Student: The target is a bacterial hydroxylase, with this sequence: MSFLRFNTPKEWTETVLENFDDFLLDHAAAEKKASGMAVSMLSHYPDRKELVEAMIALSIEEMTHFREVVKLMHGRGLQLGNDSKDPYINELRKAYRKGSDVYMLDRLLIAGIIEARGCERFGLIGEALPEGTLKNFYVAIAESESRHHELFIDLARQYFFDQDVDQRLDELLDIEADIVRELPLRAALH

The starting design is a 66-residue minibinder: NGPSDAQIVAFLGEFVPFFARLRERFRERARARGGDSEEDLDLLALEEESQDAFNRFLDELIREHQ

Modelled complex:
């Protein structure tokens, strides 16, 4: 059984390919946001050594991806624009529970779910692109991102009981599937 | 050609103490409202302000390397 509970439809891939410059701008923004989230998380939980070490490594990796996407944008005559809201992220934020421990668990699990969705979608782009440097880049990004969701789930299991992790993950995976099913298709990673 | 690996690491490292100061400001807000500073932090708002600041400072770093 796959981790995610709703598969991105092929119409999403078609929309991205038809509006690829828009997608590339959004991809850069998503990498930037992922790096910022990793730095925020390690700064919020500085006493959690395994989390801190993992988030340092992740923030550097995500920033490196951001730099590479910016290079692609510049090669196409594009420039970074203003950050736009991510409706997928905004809908997922509604699921966060109040309370320091339950919020930490939700942050870890939601981050893992976001990473899994991104990886699934990078894979779809990599499959659909014609042979060339761009295809090779997205195939490599999908491979690089493929372990990020496991990282977050593994961190959650280090700090929380497996029963609590499993129960909450089950709830959040259903919530995420409903969000993706209902959002309009956009030339955007999420 | 964008920032070097060393510039990226330095930027990320500089943001850590910035976040600590931001978190302390949020703790002060909670205390001013008579709340328990540990459990009354508005964690979603803190996260949102942190992300906005990170994005602004990173945009400046990118601009400086164009």

Where do they meet?

Tutor: Two binder helices lie against a mostly helical site. Helix 1 runs from target R67, M63 and I60 toward V39 and H44. Helix 2 reaches from target Y103 and R107 to K32, F66 and L80. All structures here are predicted, and every binding outcome comes from scoring their interfaces, not from measurement.

Student: What does L58→Y do in the binder's second helix?

Tutor: It is predicted to bind worse. L58 sits against target K32, M63 and F66. The variant cannot be placed reliably, so crowding by the larger ring is only an inference.

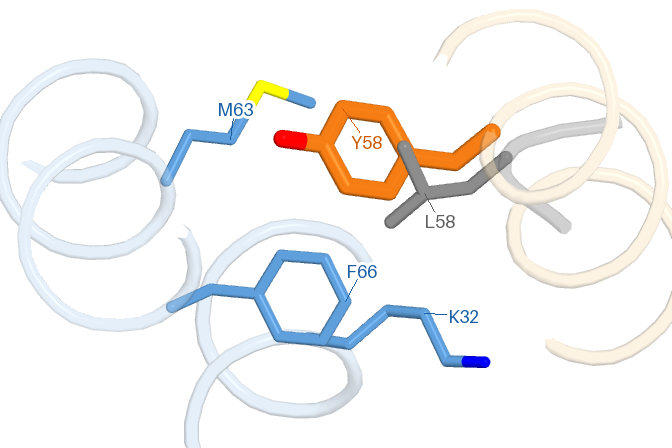
L58→Y is shown with the old side chain gray, the new one orange, and target K32, M63 and F66 blue. The close-ups each come from a single predicted structure, whose polar contacts are dashed; some don't hold up in repeat predictions, and the text doesn't count them.

Student: And D5→Y, early in helix 1?

Tutor: Computed binding goes down sharply. D5 forms a salt bridge with target R67, which neutral tyrosine cannot replace. That loss may contribute, though the new binding geometry is uncertain.

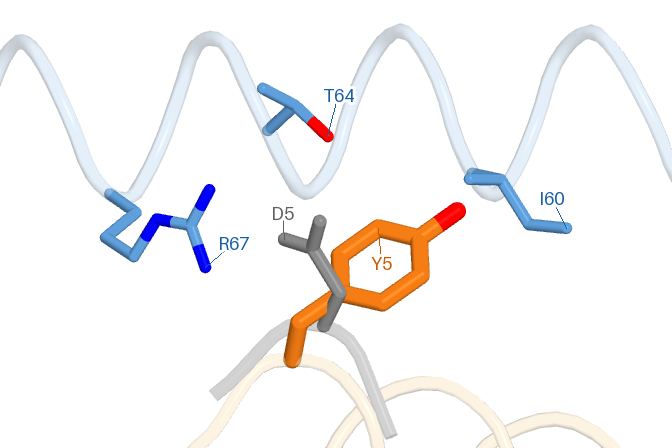
D5→Y appears with target I60, T64 and R67.

Student: How does R23→H + E47→T + D59→Q fare?

Tutor: Predicted binding is reduced. Binder H23 keeps the hydrogen bond and packing with target H44. However, the short T47 loses glutamate's salt bridge to target R107 and hydrogen bond to S40, while Q59 gives up the salt bridge to target K32. The missing charge pairs are plausible causes, but this round cannot separate them.

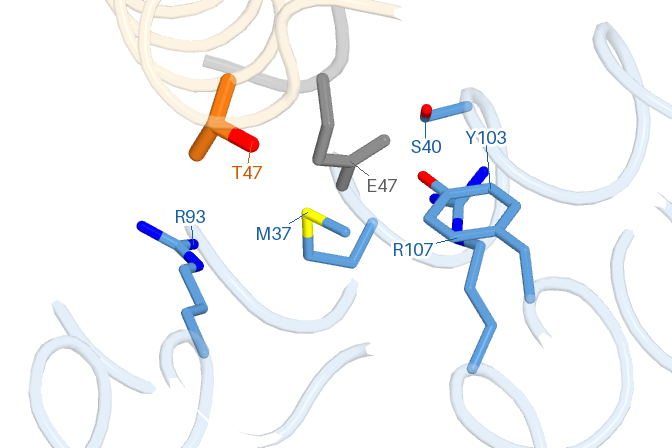
E47→T is drawn with target residues including S40, Y103 and R107.

Student: What about F19→W + S50→D + L58→R?

Tutor: Predicted affinity is much lower, and no dependable arrangement emerges. In the current lead, F19 rests on target S40, S43 and H44, and binder S50 grazes that same serine. A bigger ring, a new acid, or a charge replacing leucine beside target M63 and F66 could each be responsible.

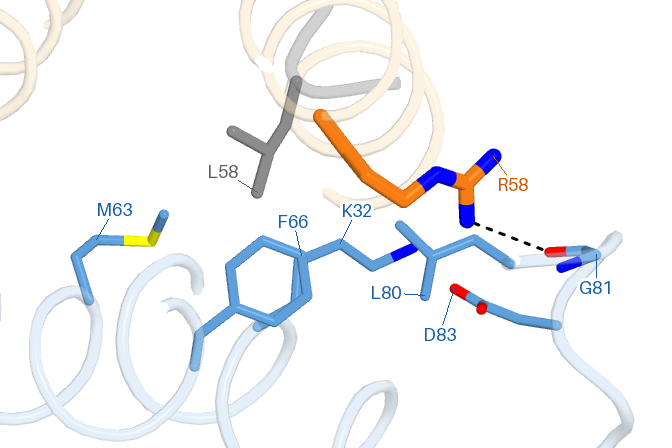
L58→R is shown among target residues including K32, M63 and F66.

Student: And P3→Q + S4→Q + I8→D, near the binder's N-terminus?

Tutor: That is far inferior by the score. P3's backbone normally hydrogen-bonds to target R67, which binder S4 only brushes, and I8 lies against target M63 and R67. Putting a charge in that hydrophobic contact may be costly, but the changes come together and the resulting pose is unreliable.

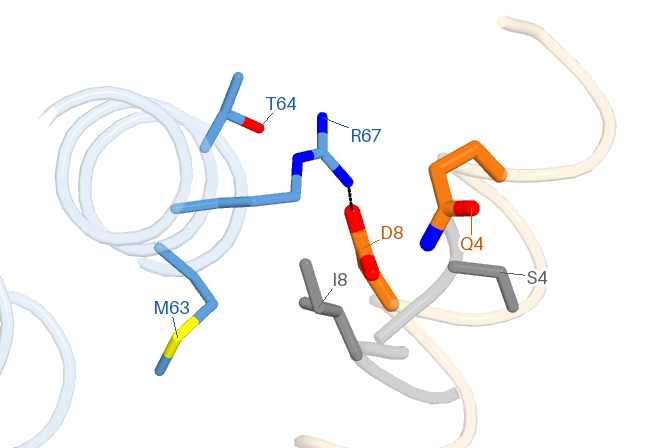
I8→D and S4→Q appear with target M63, T64 and R67.

Student: What happens with D5→E?

Tutor: Computed binding goes down. Glutamate keeps the charge yet hardly contacts target R67, and binder P3 loses its backbone hydrogen bond to that arginine. With tyrosine also disfavored, the position seems to need aspartate's short reach as well as its charge.

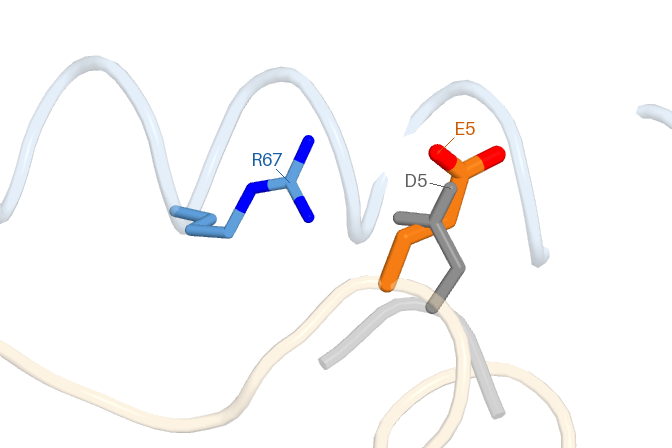
D5→E is drawn beside target R67.

Student: How about V16→I in helix 1?

Tutor: Predicted binding is essentially unchanged. Valine skims target V39, L42 and S43, whereas the larger isoleucine settles against L42. Other contacts shift, with binder F11 leaving target M63, so gains and losses may cancel. The change is not kept.

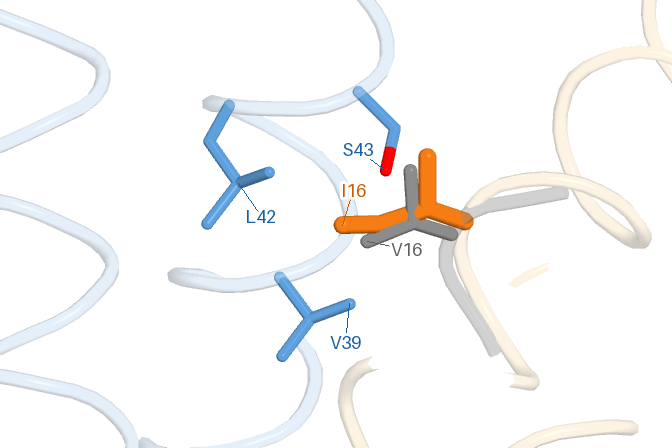
V16→I is shown with target V39, L42 and S43.

Student: And L12→I, a turn earlier?

Tutor: It is about level by the score. Isoleucine retains target V39 but loses S59 and I60, while binder F54 picks up target V39. Either hydrophobic shape seems tolerable, and the starting design remains the current lead.

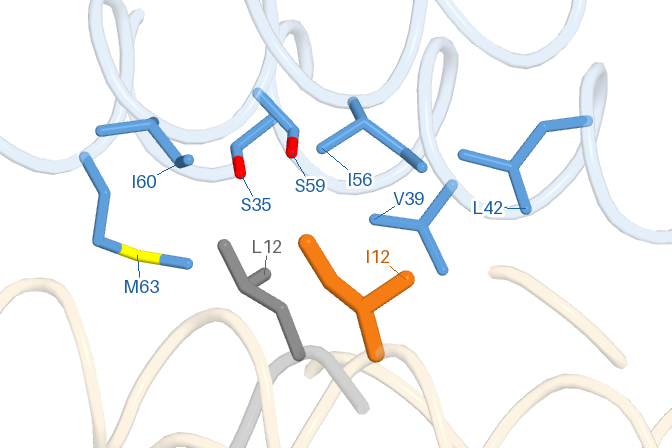
L12→I appears among target residues including V39, S59 and I60.

Student: What does I8→F do?

Tutor: It is predicted to bind better and becomes the current lead. Isoleucine touches target M63 and R67, while the ring lies across S59, I60 and M63, taking over the first two from binder L12. A broader hydrophobic face probably suits this stretch of target helix.

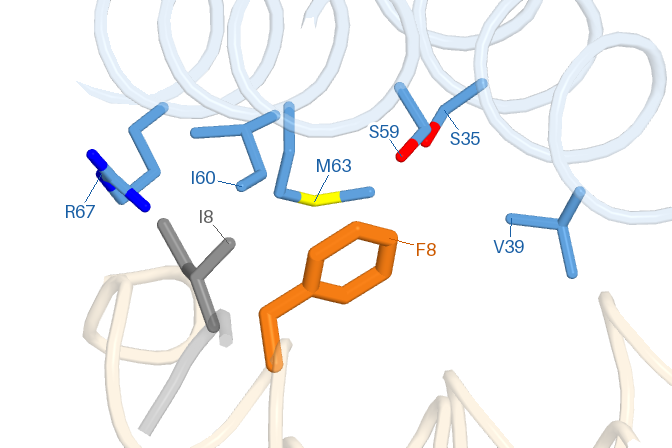
I8→F is drawn with target residues including S59, I60 and M63.

Student: And F8→W at the same position?

Tutor: Predicted affinity is lower, so F8 stays. Tryptophan covers the same residues and adds a hydrogen bond to target S59. Elsewhere, binder P3 leaves target M63, and binder E39 loses its bond to the backbone of target S100. The extra bulk may shift the binder enough to outweigh the new bond.

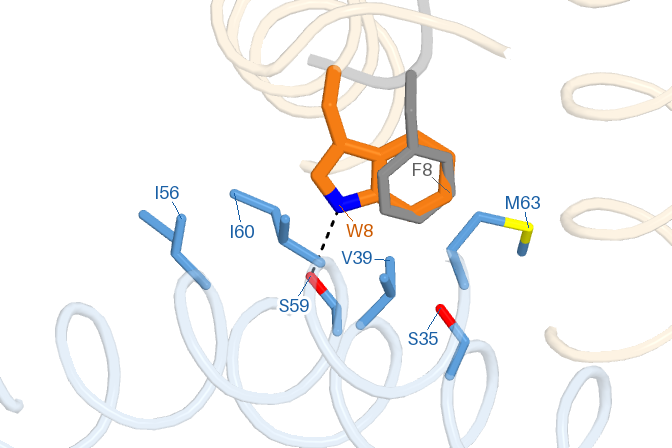
F8→W is shown with target residues including S59, I60 and M63.

Student: What about L46→T in helix 2?

Tutor: Predicted binding is greatly reduced, with no trustworthy placement. L46 only grazes target H44, so its contacts don't explain this. Threonine favors helices less than leucine does and might unsettle the binder itself.

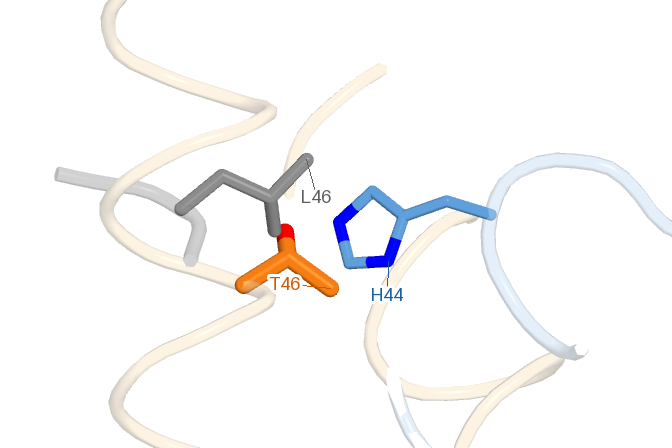
L46→T appears beside target H44.

Student: How does P3→L + F15→S + V16→M compare?

Tutor: It is predicted to bind far worse, and its geometry is uncertain. In the current lead, P3 touches target M63 and R67, F15 covers target V39, and V16 makes only glancing contact. Losing proline's rigidity or the hydrophobic ring could matter, but neither is isolated.

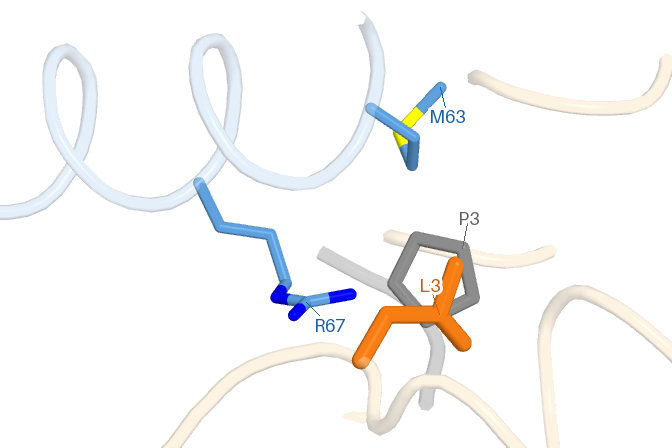
P3→L is drawn with target M63 and R67.

Student: And E39→D, in the loop between the binder's helices?

Tutor: Computed binding holds about steady. Both acids hydrogen-bond to the side chain and backbone of target S100, although the shorter one no longer rests on G99. Length seems less critical here than at position 5. E39 stays.

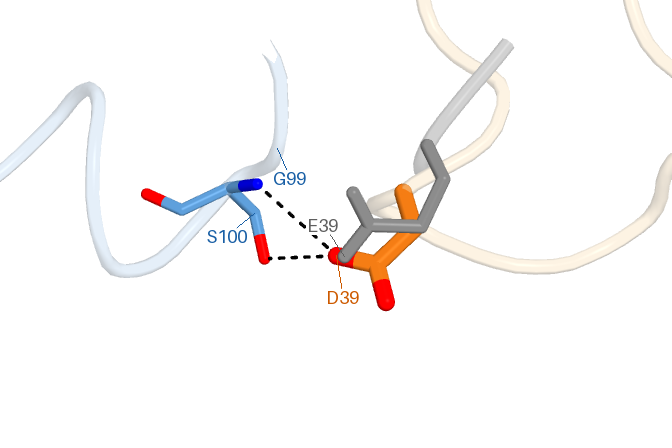
E39→D is shown with target G99 and S100.

Student: What does E47→Y do in helix 2?

Tutor: It is inferior by the score. Tyrosine lies against target S40 and R107 but loses the hydrogen bond and salt bridge. A new bridge from binder E48 to target R93 apparently doesn't compensate. Like the round containing T47, this suggests an acid suits position 47.

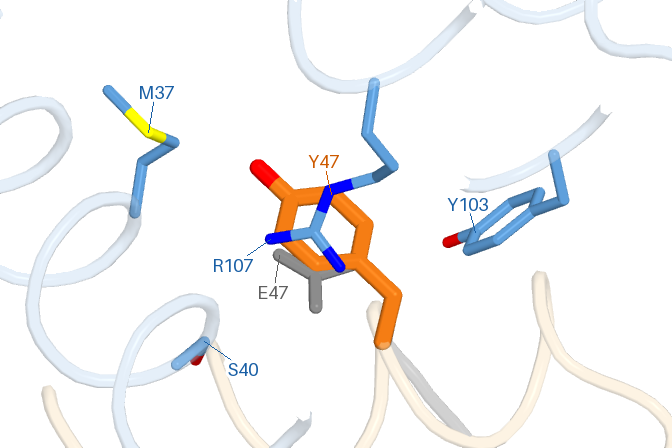
E47→Y appears with target M37, S40, Y103 and R107.

Student: How about F19→Y in helix 1?

Tutor: Predicted affinity is much higher, making this the current lead. The ring still rests on target S43 and H44, and now hydrogen-bonds to that histidine. Binder R23 also gains a bond to the histidine's backbone, while binder E47 switches its hydrogen bond from target S40 to Y103. The hydroxyl probably helps by adding a polar contact without sacrificing packing.

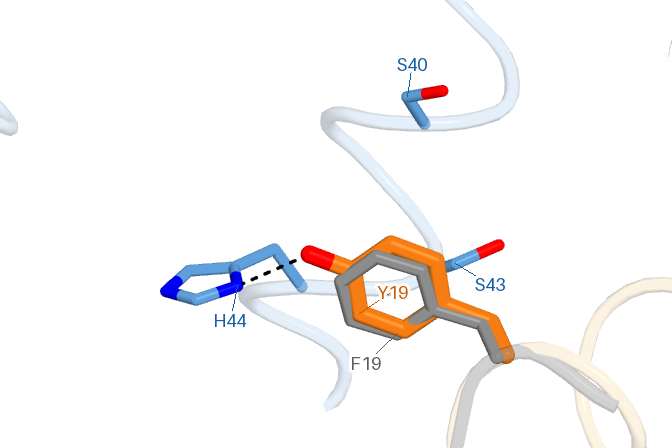
F19→Y is drawn with target S40, S43 and H44.

Student: And F8→I + R23→K + L58→A?

Tutor: Predicted binding is improved, and all three carry forward. The restored I8 meets target M63, T64 and R67, while binder V9 and F11 pick up target I60 and M63. K23 stays against target H44 without the backbone bond, and the small A58 still touches target K32 and M63. Alanine might let the helices settle differently, but no single change earns the credit, and isoleucine need not be better than phenylalanine on its own.

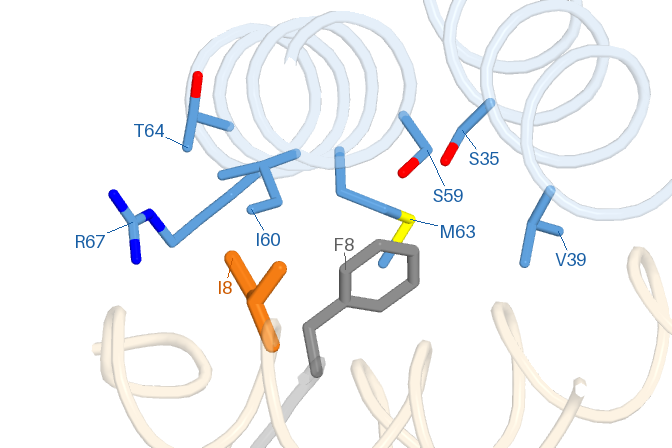
F8→I is shown among target residues including M63, T64 and R67.

Student: What happens with F15→Y in helix 1?

Tutor: Predicted affinity is about the same, so F15 stays. Either ring covers target V39. Unlike at position 19, the hydroxyl finds no hydrogen-bond partner on the target, which may explain the lack of benefit.

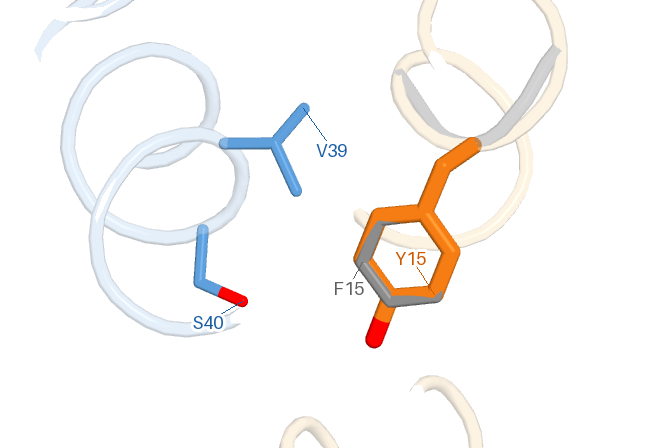
F15→Y appears with target V39 and S40.

Student: Which design is best overall?

Tutor: It differs from the start by F19→Y + R23→K + L58→A and is predicted to bind far better: NGPSDAQIVAFLGEFVPFYARLKERFRERARARGGDSEEDLDLLALEEESQDAFNRFADELIREHQ

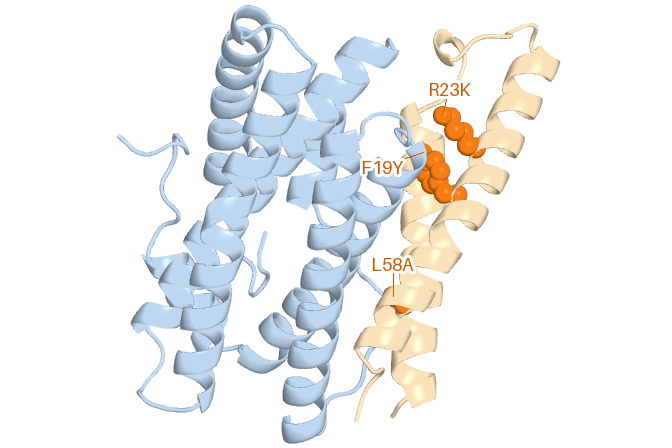
The whole complex shows the target pale blue and the binder pale orange, with side chains that differ from the start as orange spheres.

Student: So what does this target want from a binder?

Tutor: The predictions favor a hydrophobic center with well-placed polar contacts around it. Binder I8, F11, L12, F15 and F54 cover the patch around target V39 and M63, with isoleucine or phenylalanine suiting position 8. Around that center, they favor tyrosine at 19 for target H44, aspartate at 5 for target R67, glutamate at 47 for target R107, and either acid at 39 for target S100. Lysine at 23 and alanine at 58 are supported only in combination.

They disfavor tryptophan at 8, tyrosine at 58, a longer side chain at 5, losing the acid at 47, and threonine in place of L46, even though that leucine scarcely meets the target.